# Mutating a minibinder against HigA

The target is the bacterial killer suppression protein HigA.

Target sequence: MDILYADRDLEDLCTDERRAKRELGPKGFKKLRARLADLEAAARVTDLVAGRPHPLKADRGGQFALDLDGACRLVFRSAVQPPPAALAGGIAWNQVTSIEIVYLGDYHD

Starting binder sequence: MSAERRFRRYLYDAQELYYRYRGGEIDLEEYQKALRRLYRKALAEGFRDERLFRLFVLLYLRGMGRAATEEDFERFRREVEQ

Here is the predicted structure of the unmutated complex.
């Protein structure tokens, strides 16, 4: 899939190896690299397997998460806005083929 | 440079224009004009990629805050290839 970023700081965090290693540690960096590679290789969001892929709810409604190391998560949404609608309601994640990363960091309750 | 590296570079430059627009350095008209110029540069350098084209249209419309339509794709194509 194609990957966009919500802002410059987030893009730098995800793509600058030295910064990612510093801020996430070596284990977090290794996971981030794997998740970004999976995202690039997947044709659609529903192709994702690693990192317990799942949609988020409530104040992060319309967003989707992948686990990294520990409580760290990579969070994205459809790059197309408004996102494709499912017939049953909600987002048709099987029709999402381009994404925007919106958050990377420790997940708290 | 490989096609994948060229694709990544053009996309990076397009996203940089979006960040400048969001940060208030350039207005919507300047942002959209710069996106068209950047895509024409890619064409002039012999790089034609349908995936890059669709992403440029999406970035173009992000400044307007609405979903892309087939007319938007065709309009953008006409403007950058003519």
């Amino acid at each position: 899939m194609d990957i966009l970023y919500a802002d410059r700081d987030l893009e730098d965090l995800c793509t600058d190896e030295r910064r990612a290693k510093r801020e996430l540690g070596p284990k977090g960096f290794k996971k981030l690299r794997a998740r970004l590679a999976d995202l690039e290789a997947a044709a659609r969001v529903t192709d994702l397997v690693a990192g317990r892929p799942h949609p988020l709810k409530a104040d992060r409604g319309g967003q989707f998460a992948l686990d990294l190391d520990g409580a760290c998560r990579l969070v994205f949404r459809s790059a197309v806005q408004p996102p494709p609608a499912a017939l049953a309601g909600g987002i048709a994640w099987n029709q999402v083929t381009s994404i925007e990363i919106v958050y990377l960091g420790d997940y708290h309750d | 440079m490989s096609a994948e590296r060229r694709f990544r570079r053009y996309l990076y430059d397009a996203q940089e224009l979006y960040y400048r627009y969001r940060g208030g350095e350039i207005d919507l008209e300047e942002y959209q004009k710069a996106l068209r110029r950047l895509y024409r540069k890619a064409l002039a350098e012999g790089f034609r990629d349908e995936r890059l084209f669709r992403l440029f249209v999406l970035l173009y419309l992000r400044g307007m805050g609405r979903a892309a339509t087939e007319e938007d794709f065709e309009r953008f194509r006409r403007e950058v290839e003519q």

Every structure and every verdict on binding here is computed, not measured.

## Q15L+L58Q

Q15 is in the binder's helix 1 and L58 in helix 3. The starting design cannot be placed reliably on the target, so their contacts are unknown. The predicted effect is negative. The mutant has no reliable placement either, leaving no contacts to explain the result.

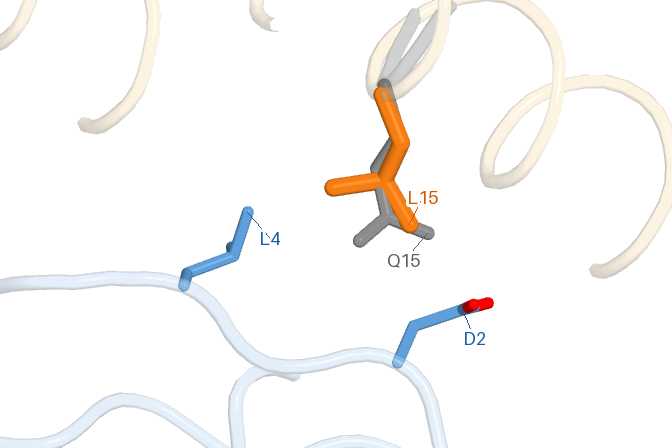
Q15L near target D2 and L4, with the old side chain gray, the new one orange and target residues blue. Dashes in these pictures mark polar contacts in a single prediction; only those that persist from model to model count as bonds in the text.

## Y12R+D49S

Y12 in helix 1 and D49 in a loop likewise have no known contacts. This mutant comes out far ahead in the prediction and becomes the running best. R12 just grazes target E11, while S49 makes no lasting contact. Both mutations make the binder more positive, which may suit the site's acidic residues, but neither can be credited alone.

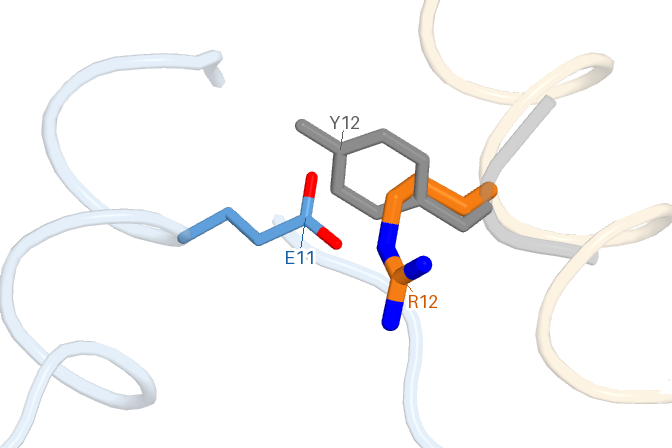
Y12R beside target E11.

## R51K+L58E

In helix 3, R51 lies against target D2 and forms a salt bridge with it, while L58 rests on target V80. The modelled interaction gets weaker. K51 keeps the bridge and reaches target T97, but neither it nor binder L55 packs against D2 any longer. E58 contacts target V80 and Q81. Looser packing around D2, or a charge beside the hydrophobic V80, could be responsible.

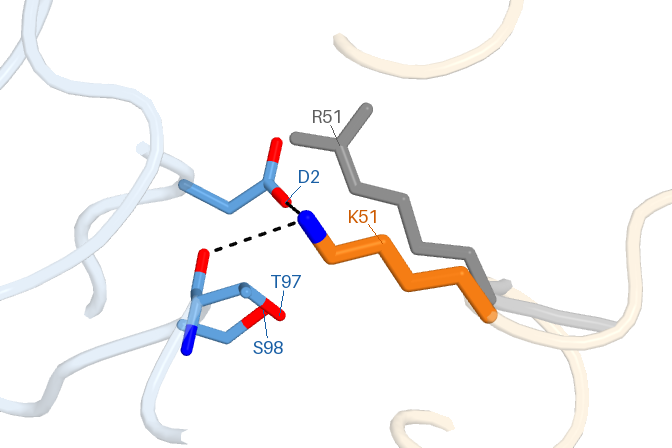
R51K with target D2, T97 and S98.

## R9K+L55N+L58I

R9 in helix 1 has no steady partner. In helix 3, L55 sits against target D2 and L58 against target V80. The mutant comes out behind in the prediction. N55 hydrogen-bonds to D2, I58 makes only glancing contacts, and K9 stays free. Binder R51 also loses its packing on D2, which may outweigh new contacts from binder A67 and F73.

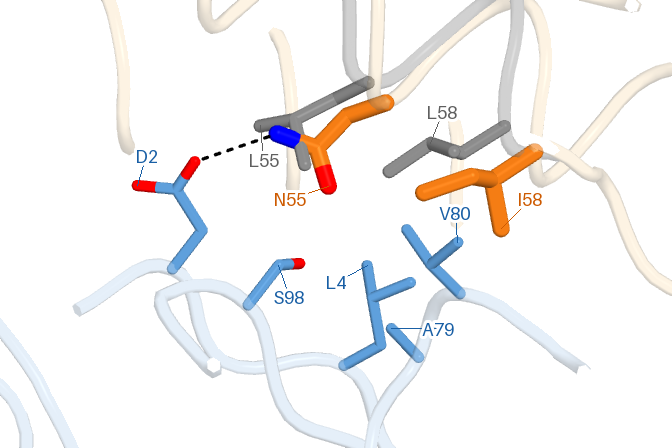
L55N+L58I with target D2, L4, A79, V80 and S98.

## E16W+R51N

Both original residues form salt bridges: E16 in helix 1 with target R8, and R51 with target D2. The predicted effect is strongly negative, and the binder no longer docks convincingly. Losing two complementary charge pairs at once is the likely cause, though the bulk of tryptophan could contribute.

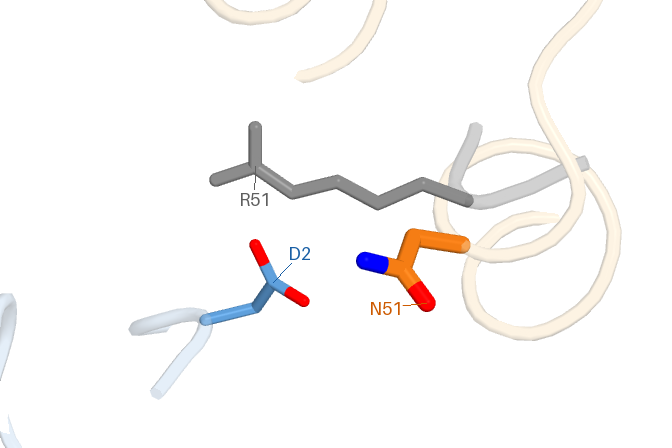
R51N near target D2.

## Y18Q+L55N

Y18 in helix 1 brushes target A6 and E100, and L55 leans on target D2. Here the modelled interaction gets stronger, so both mutations join the running best.

N55 now both packs against D2 and hydrogen-bonds to it, a sensible pairing of amide and carboxylate. Q18 only skims target Y5, but binder R22 gains a salt bridge to target E100 and a hydrogen bond to the A6 backbone, despite approaching the positive target R77. Removing the tyrosine ring may make room for R22, although the two mutations' shares are unresolved.

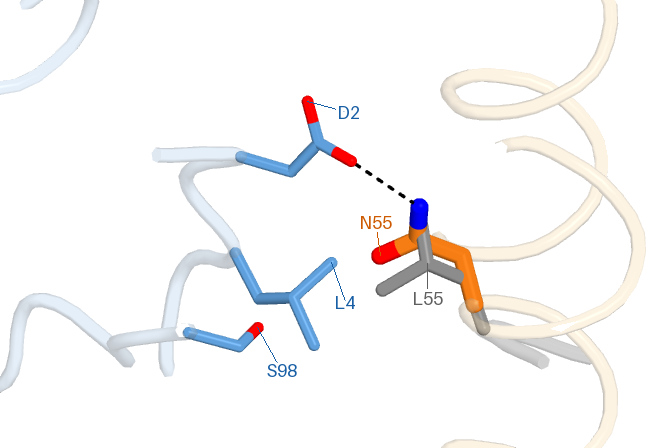
L55N with target D2, L4 and S98.

## E16Q+R22A

E16 pairs with target R8, while R22, further along helix 1, holds target E100 and the backbone of target A6. In the prediction, this mutant falls far behind. Q16 hydrogen-bonds to target R8 and E11 but cannot form a salt bridge, and A22 reaches nothing consistently. Neutral hydrogen bonds apparently cannot make up for the lost charge pairs.

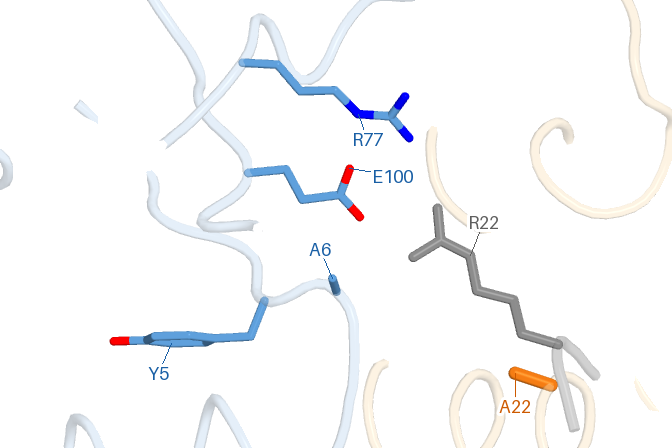
R22A with target Y5, A6, R77 and E100.

## L11E+Y19Q

In helix 1, L11 packs against target L4. Y19 lies across target D7 and R8 and hydrogen-bonds to target E11. The modelled interaction gets much weaker, with no dependable binding orientation. Putting a charge against a leucine and removing a broad aromatic surface are both plausible causes.

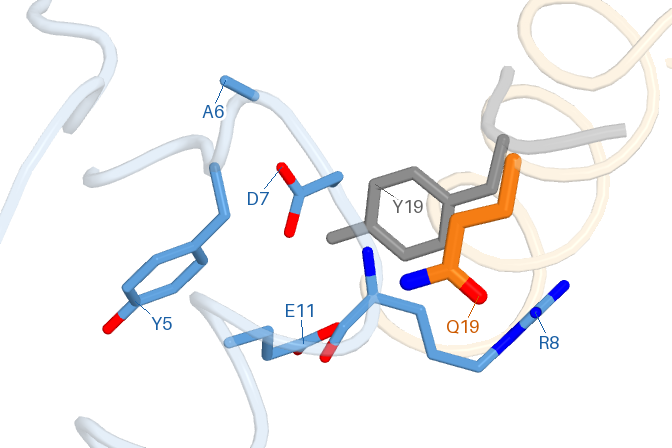
Y19Q with target Y5, D7, R8 and E11.

## E16K+R22K+A67V

E16 and R22 bridge to target R8 and E100, respectively. Loop residue A67 rests on target P82 and shares a backbone hydrogen bond with target Q81. The predicted effect is large and negative.

K16 hardly meets R8, whose charge it now shares. K22 keeps the bond to the target A6 backbone but loses E100, and V67 keeps only P82. The missing salt bridges probably matter, and lysine seems a poor substitute for arginine's longer, forked side chain.

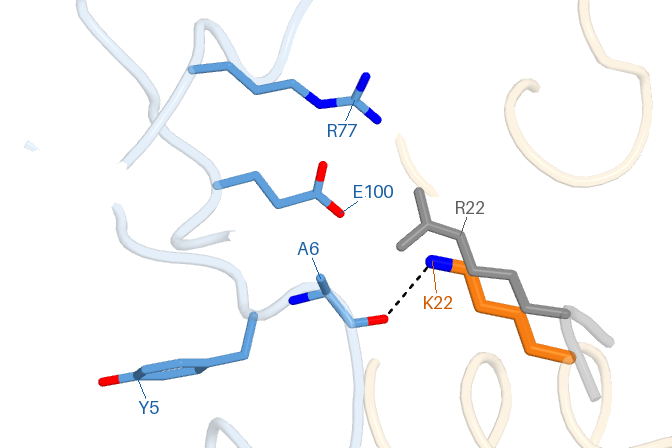
R22K with target Y5, A6, R77 and E100.

## E16D+R51V+A67Q

These mutations alter the binder's partners for target R8 (E16), D2 (R51), and Q81 and P82 (A67). The mutant comes out far behind in the prediction and cannot be positioned with confidence. Valine cannot form the D2 salt bridge, and aspartate may be too short for R8, but the blame cannot be divided.

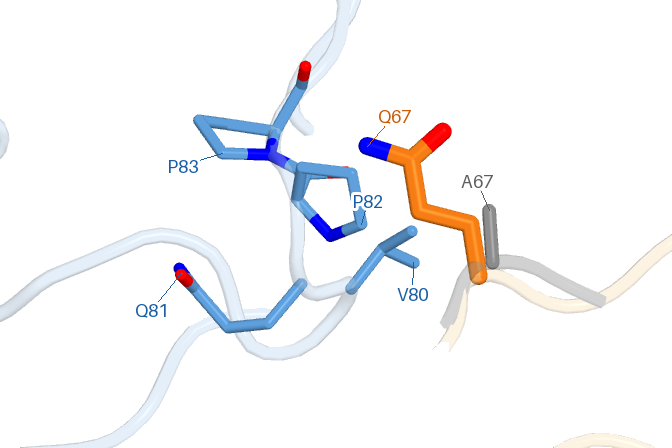
A67Q with target V80, Q81, P82 and P83.

## R12Y+Y19R+S49D

Two positions revert to the starting sequence: R12, which grazes target E11, and S49, which has no steady partner. Y19 covers target D7, R8 and E11. The modelled interaction becomes far weaker and the placement uncertain. Undoing the earlier gain could be enough, and R19 would also bring positive charge near target R8.

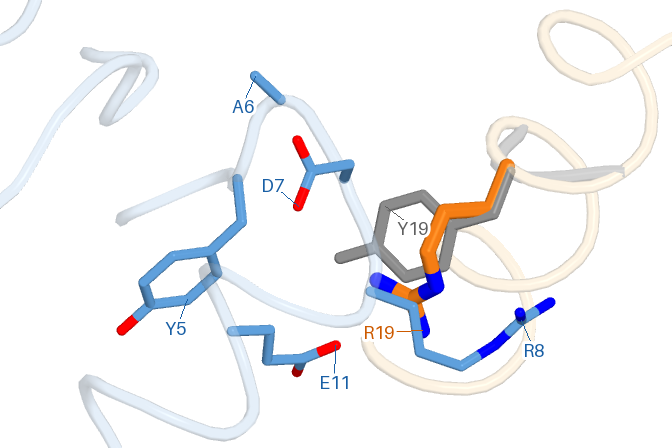
Y19R with target Y5, D7, R8 and E11.

## E16Q+R54K+A67S

E16 bridges to target R8, A67 contacts target Q81 and P82, and R54 in helix 3 has no lasting contact. The predicted effect is negative. Q16 again trades its salt bridge for hydrogen bonds to target R8 and E11, S67 only brushes the target loop, and K54 remains free. The drop is smaller than with E16Q+R22A, suggesting that losing R22 was costly there.

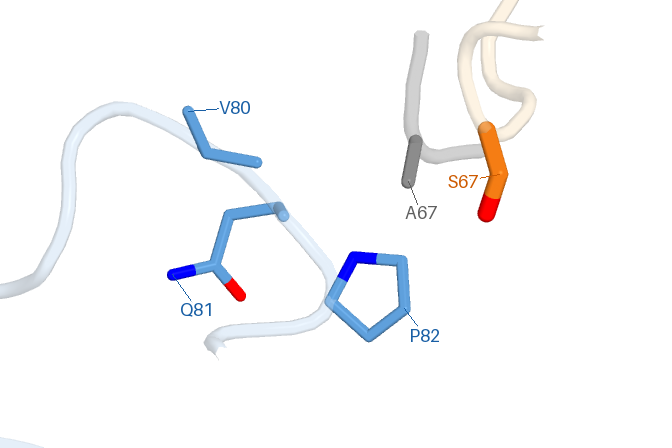
A67S with target V80, Q81 and P82.

## R54Y+A68P

Neither R54 nor loop residue A68 touches the target consistently. The mutant comes out ahead in the prediction and is the new running best. Y54 lightly meets target V80 and S98, and P68 grazes V80. Meanwhile binder L58 loses its packing on V80, and binder R62 approaches the like-charged target R77. These contacts do not explain the gain; proline might help by stiffening the loop.

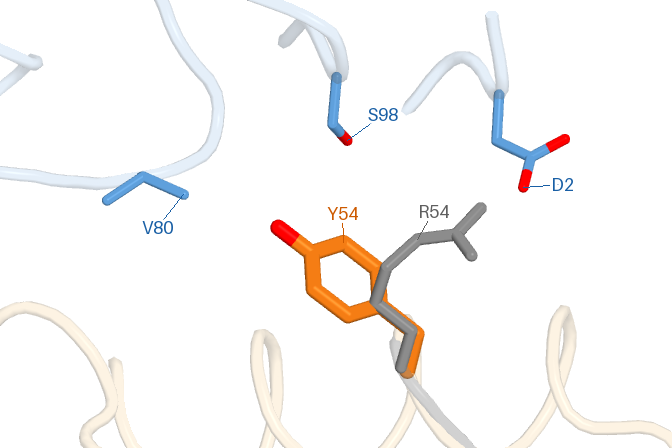
R54Y with target D2, V80 and S98.

## R6L+L58I

R6 in helix 1 has no steady partner, and L58 now only skims target A79, V80 and S98. The modelled interaction is essentially unchanged, so the running best stays. L6 makes no lasting contact, while I58 settles against A79 and V80. Closer packing on this target loop seems to add little.

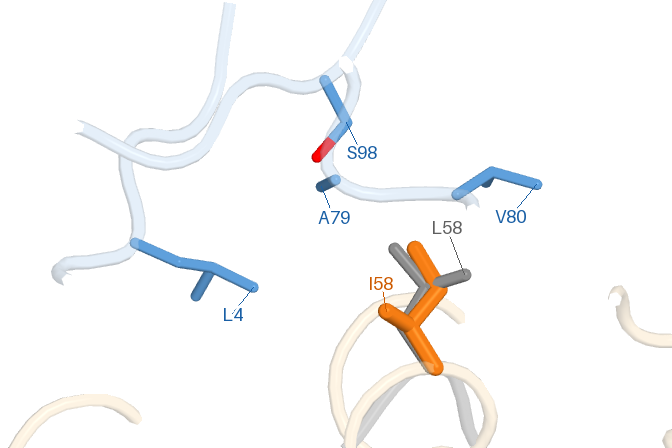
L58I with target L4, A79, V80 and S98.

## R9K+R20A+L58I

The same mutation of the loosely engaged L58 now accompanies two in helix 1, where R9 is free and R20 grazes target R8. The prediction is about level, and none of the three is kept. I58 again packs against target A79 and V80, while K9 and A20 have no steady contacts. Binder L59 gains packing on target L4 and binder Y19 loses it on target E11, changes that may cancel.

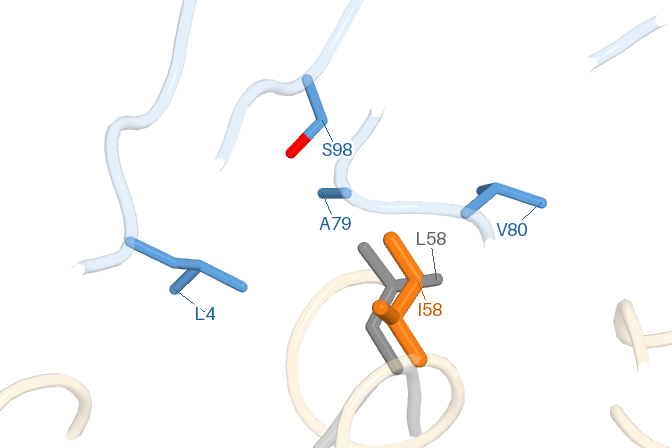
L58I beside target L4, A79, V80 and S98.

## Q15N+L58Y

Q15 lies against target L4 and hydrogen-bonds to the backbone of target Y5. L58 brushes target A79, V80 and S98. The predicted effect is sharply negative. Y58 packs against V80, but N15 retains only faint contacts. Asparagine is one methylene shorter than glutamine and probably cannot reach the backbone, though the tyrosine may carry its own cost.

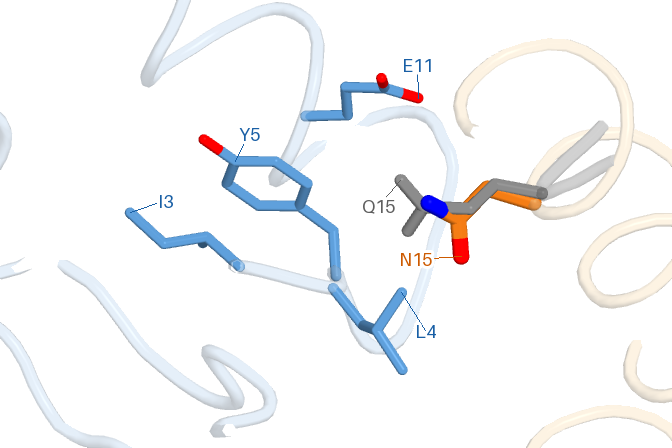
Q15N with target I3, L4, Y5 and E11.

## R6L+F53L+R62E

R6 and helix 3 residue F53 lack steady contacts. Loop residue R62 bridges to target E100 and hydrogen-bonds to the target A79 backbone, while sitting close to target R77. The modelled interaction gets stronger, and all three mutations enter the running best.

None of the new residues holds the target, and binder A67 loses its backbone bond to target Q81. Relief of repulsion from R77 is one possible reason, but the contacts leave the gain largely unexplained.

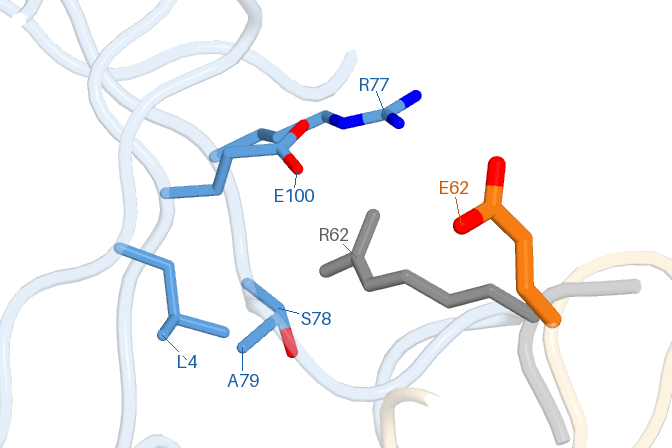
R62E with target R77, A79 and E100.

## L11I+R51S

L11 rests on target L4, and R51 supplies packing and a salt bridge to target D2. This pair lands far behind in the prediction. I11 scarcely reaches L4 and S51 has no lasting contact. Loosening the hold on these two nearby target residues probably outweighs a new backbone bond between binder R66 and target Q81.

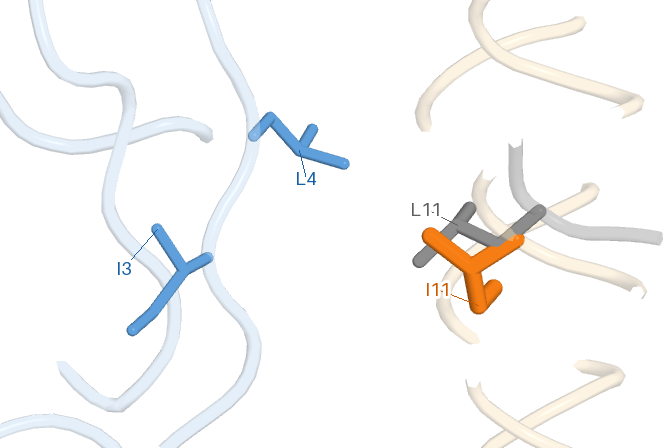
L11I with target I3 and L4.

## L58I+R66Q

L58 lightly touches target A79, V80 and S98, and loop residue R66 grazes target Q81 and P82. The modelled interaction gets much weaker, and no trustworthy complex emerges. L58I was tolerated in two earlier mutants, which points toward R66Q, but the background has since changed. Such faint contacts do not explain so large a loss.

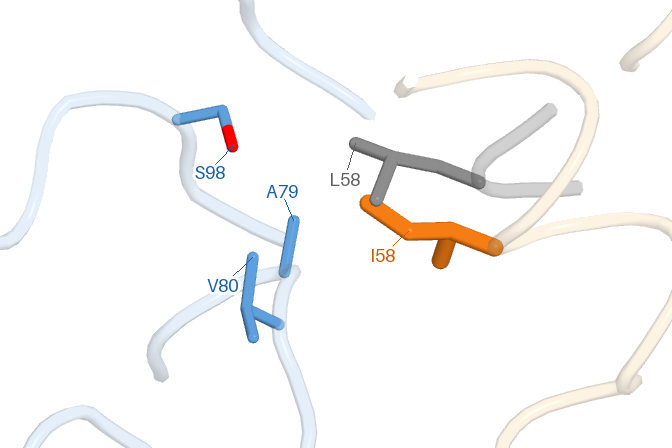
L58I with target A79, V80 and S98.

## The resulting design

The best design overall carries R6L+Y12R+Y18Q+D49S+F53L+R54Y+L55N+R62E+A68P. It comes out far ahead of the start in the prediction, with a confidently modelled interface.

Final sequence: MSAERLFRRYLRDAQELQYRYRGGEIDLEEYQKALRRLYRKALAEGFRSERLLYNFVLLYLEGMGRAPTEEDFERFRREVEQ

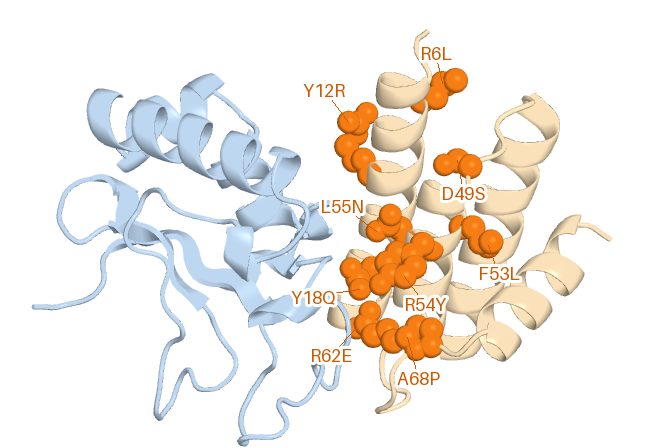
The whole final complex, with the target pale blue, the binder pale orange and side chains that differ from the start as orange spheres.

## What HigA wants from a binder

The predictions favor a helix 1 that follows the target's N-terminal stretch. It offers leucine at 11 for target L4, glutamine at 15 to reach the target Y5 backbone, and tyrosine at 19 across target Y5, D7, R8 and E11. Complementary charges surround these contacts: binder E16 with target R8, binder R22 with target E100, and binder R8, never mutated, with target E40. In helix 3, the favored partners for target D2 are arginine at 51 and asparagine at 55.

The predictions disfavor shortening these side chains, removing or reversing their charges, or making position 11 acidic. Even mutants with conservative swaps such as R51K, R22K, Q15N and L11I fall behind. Extra packing from position 58 shows no predicted benefit, and a positive residue at 62, near target R77, may be best avoided. Because mutations always came in groups, each single-position preference remains an inference.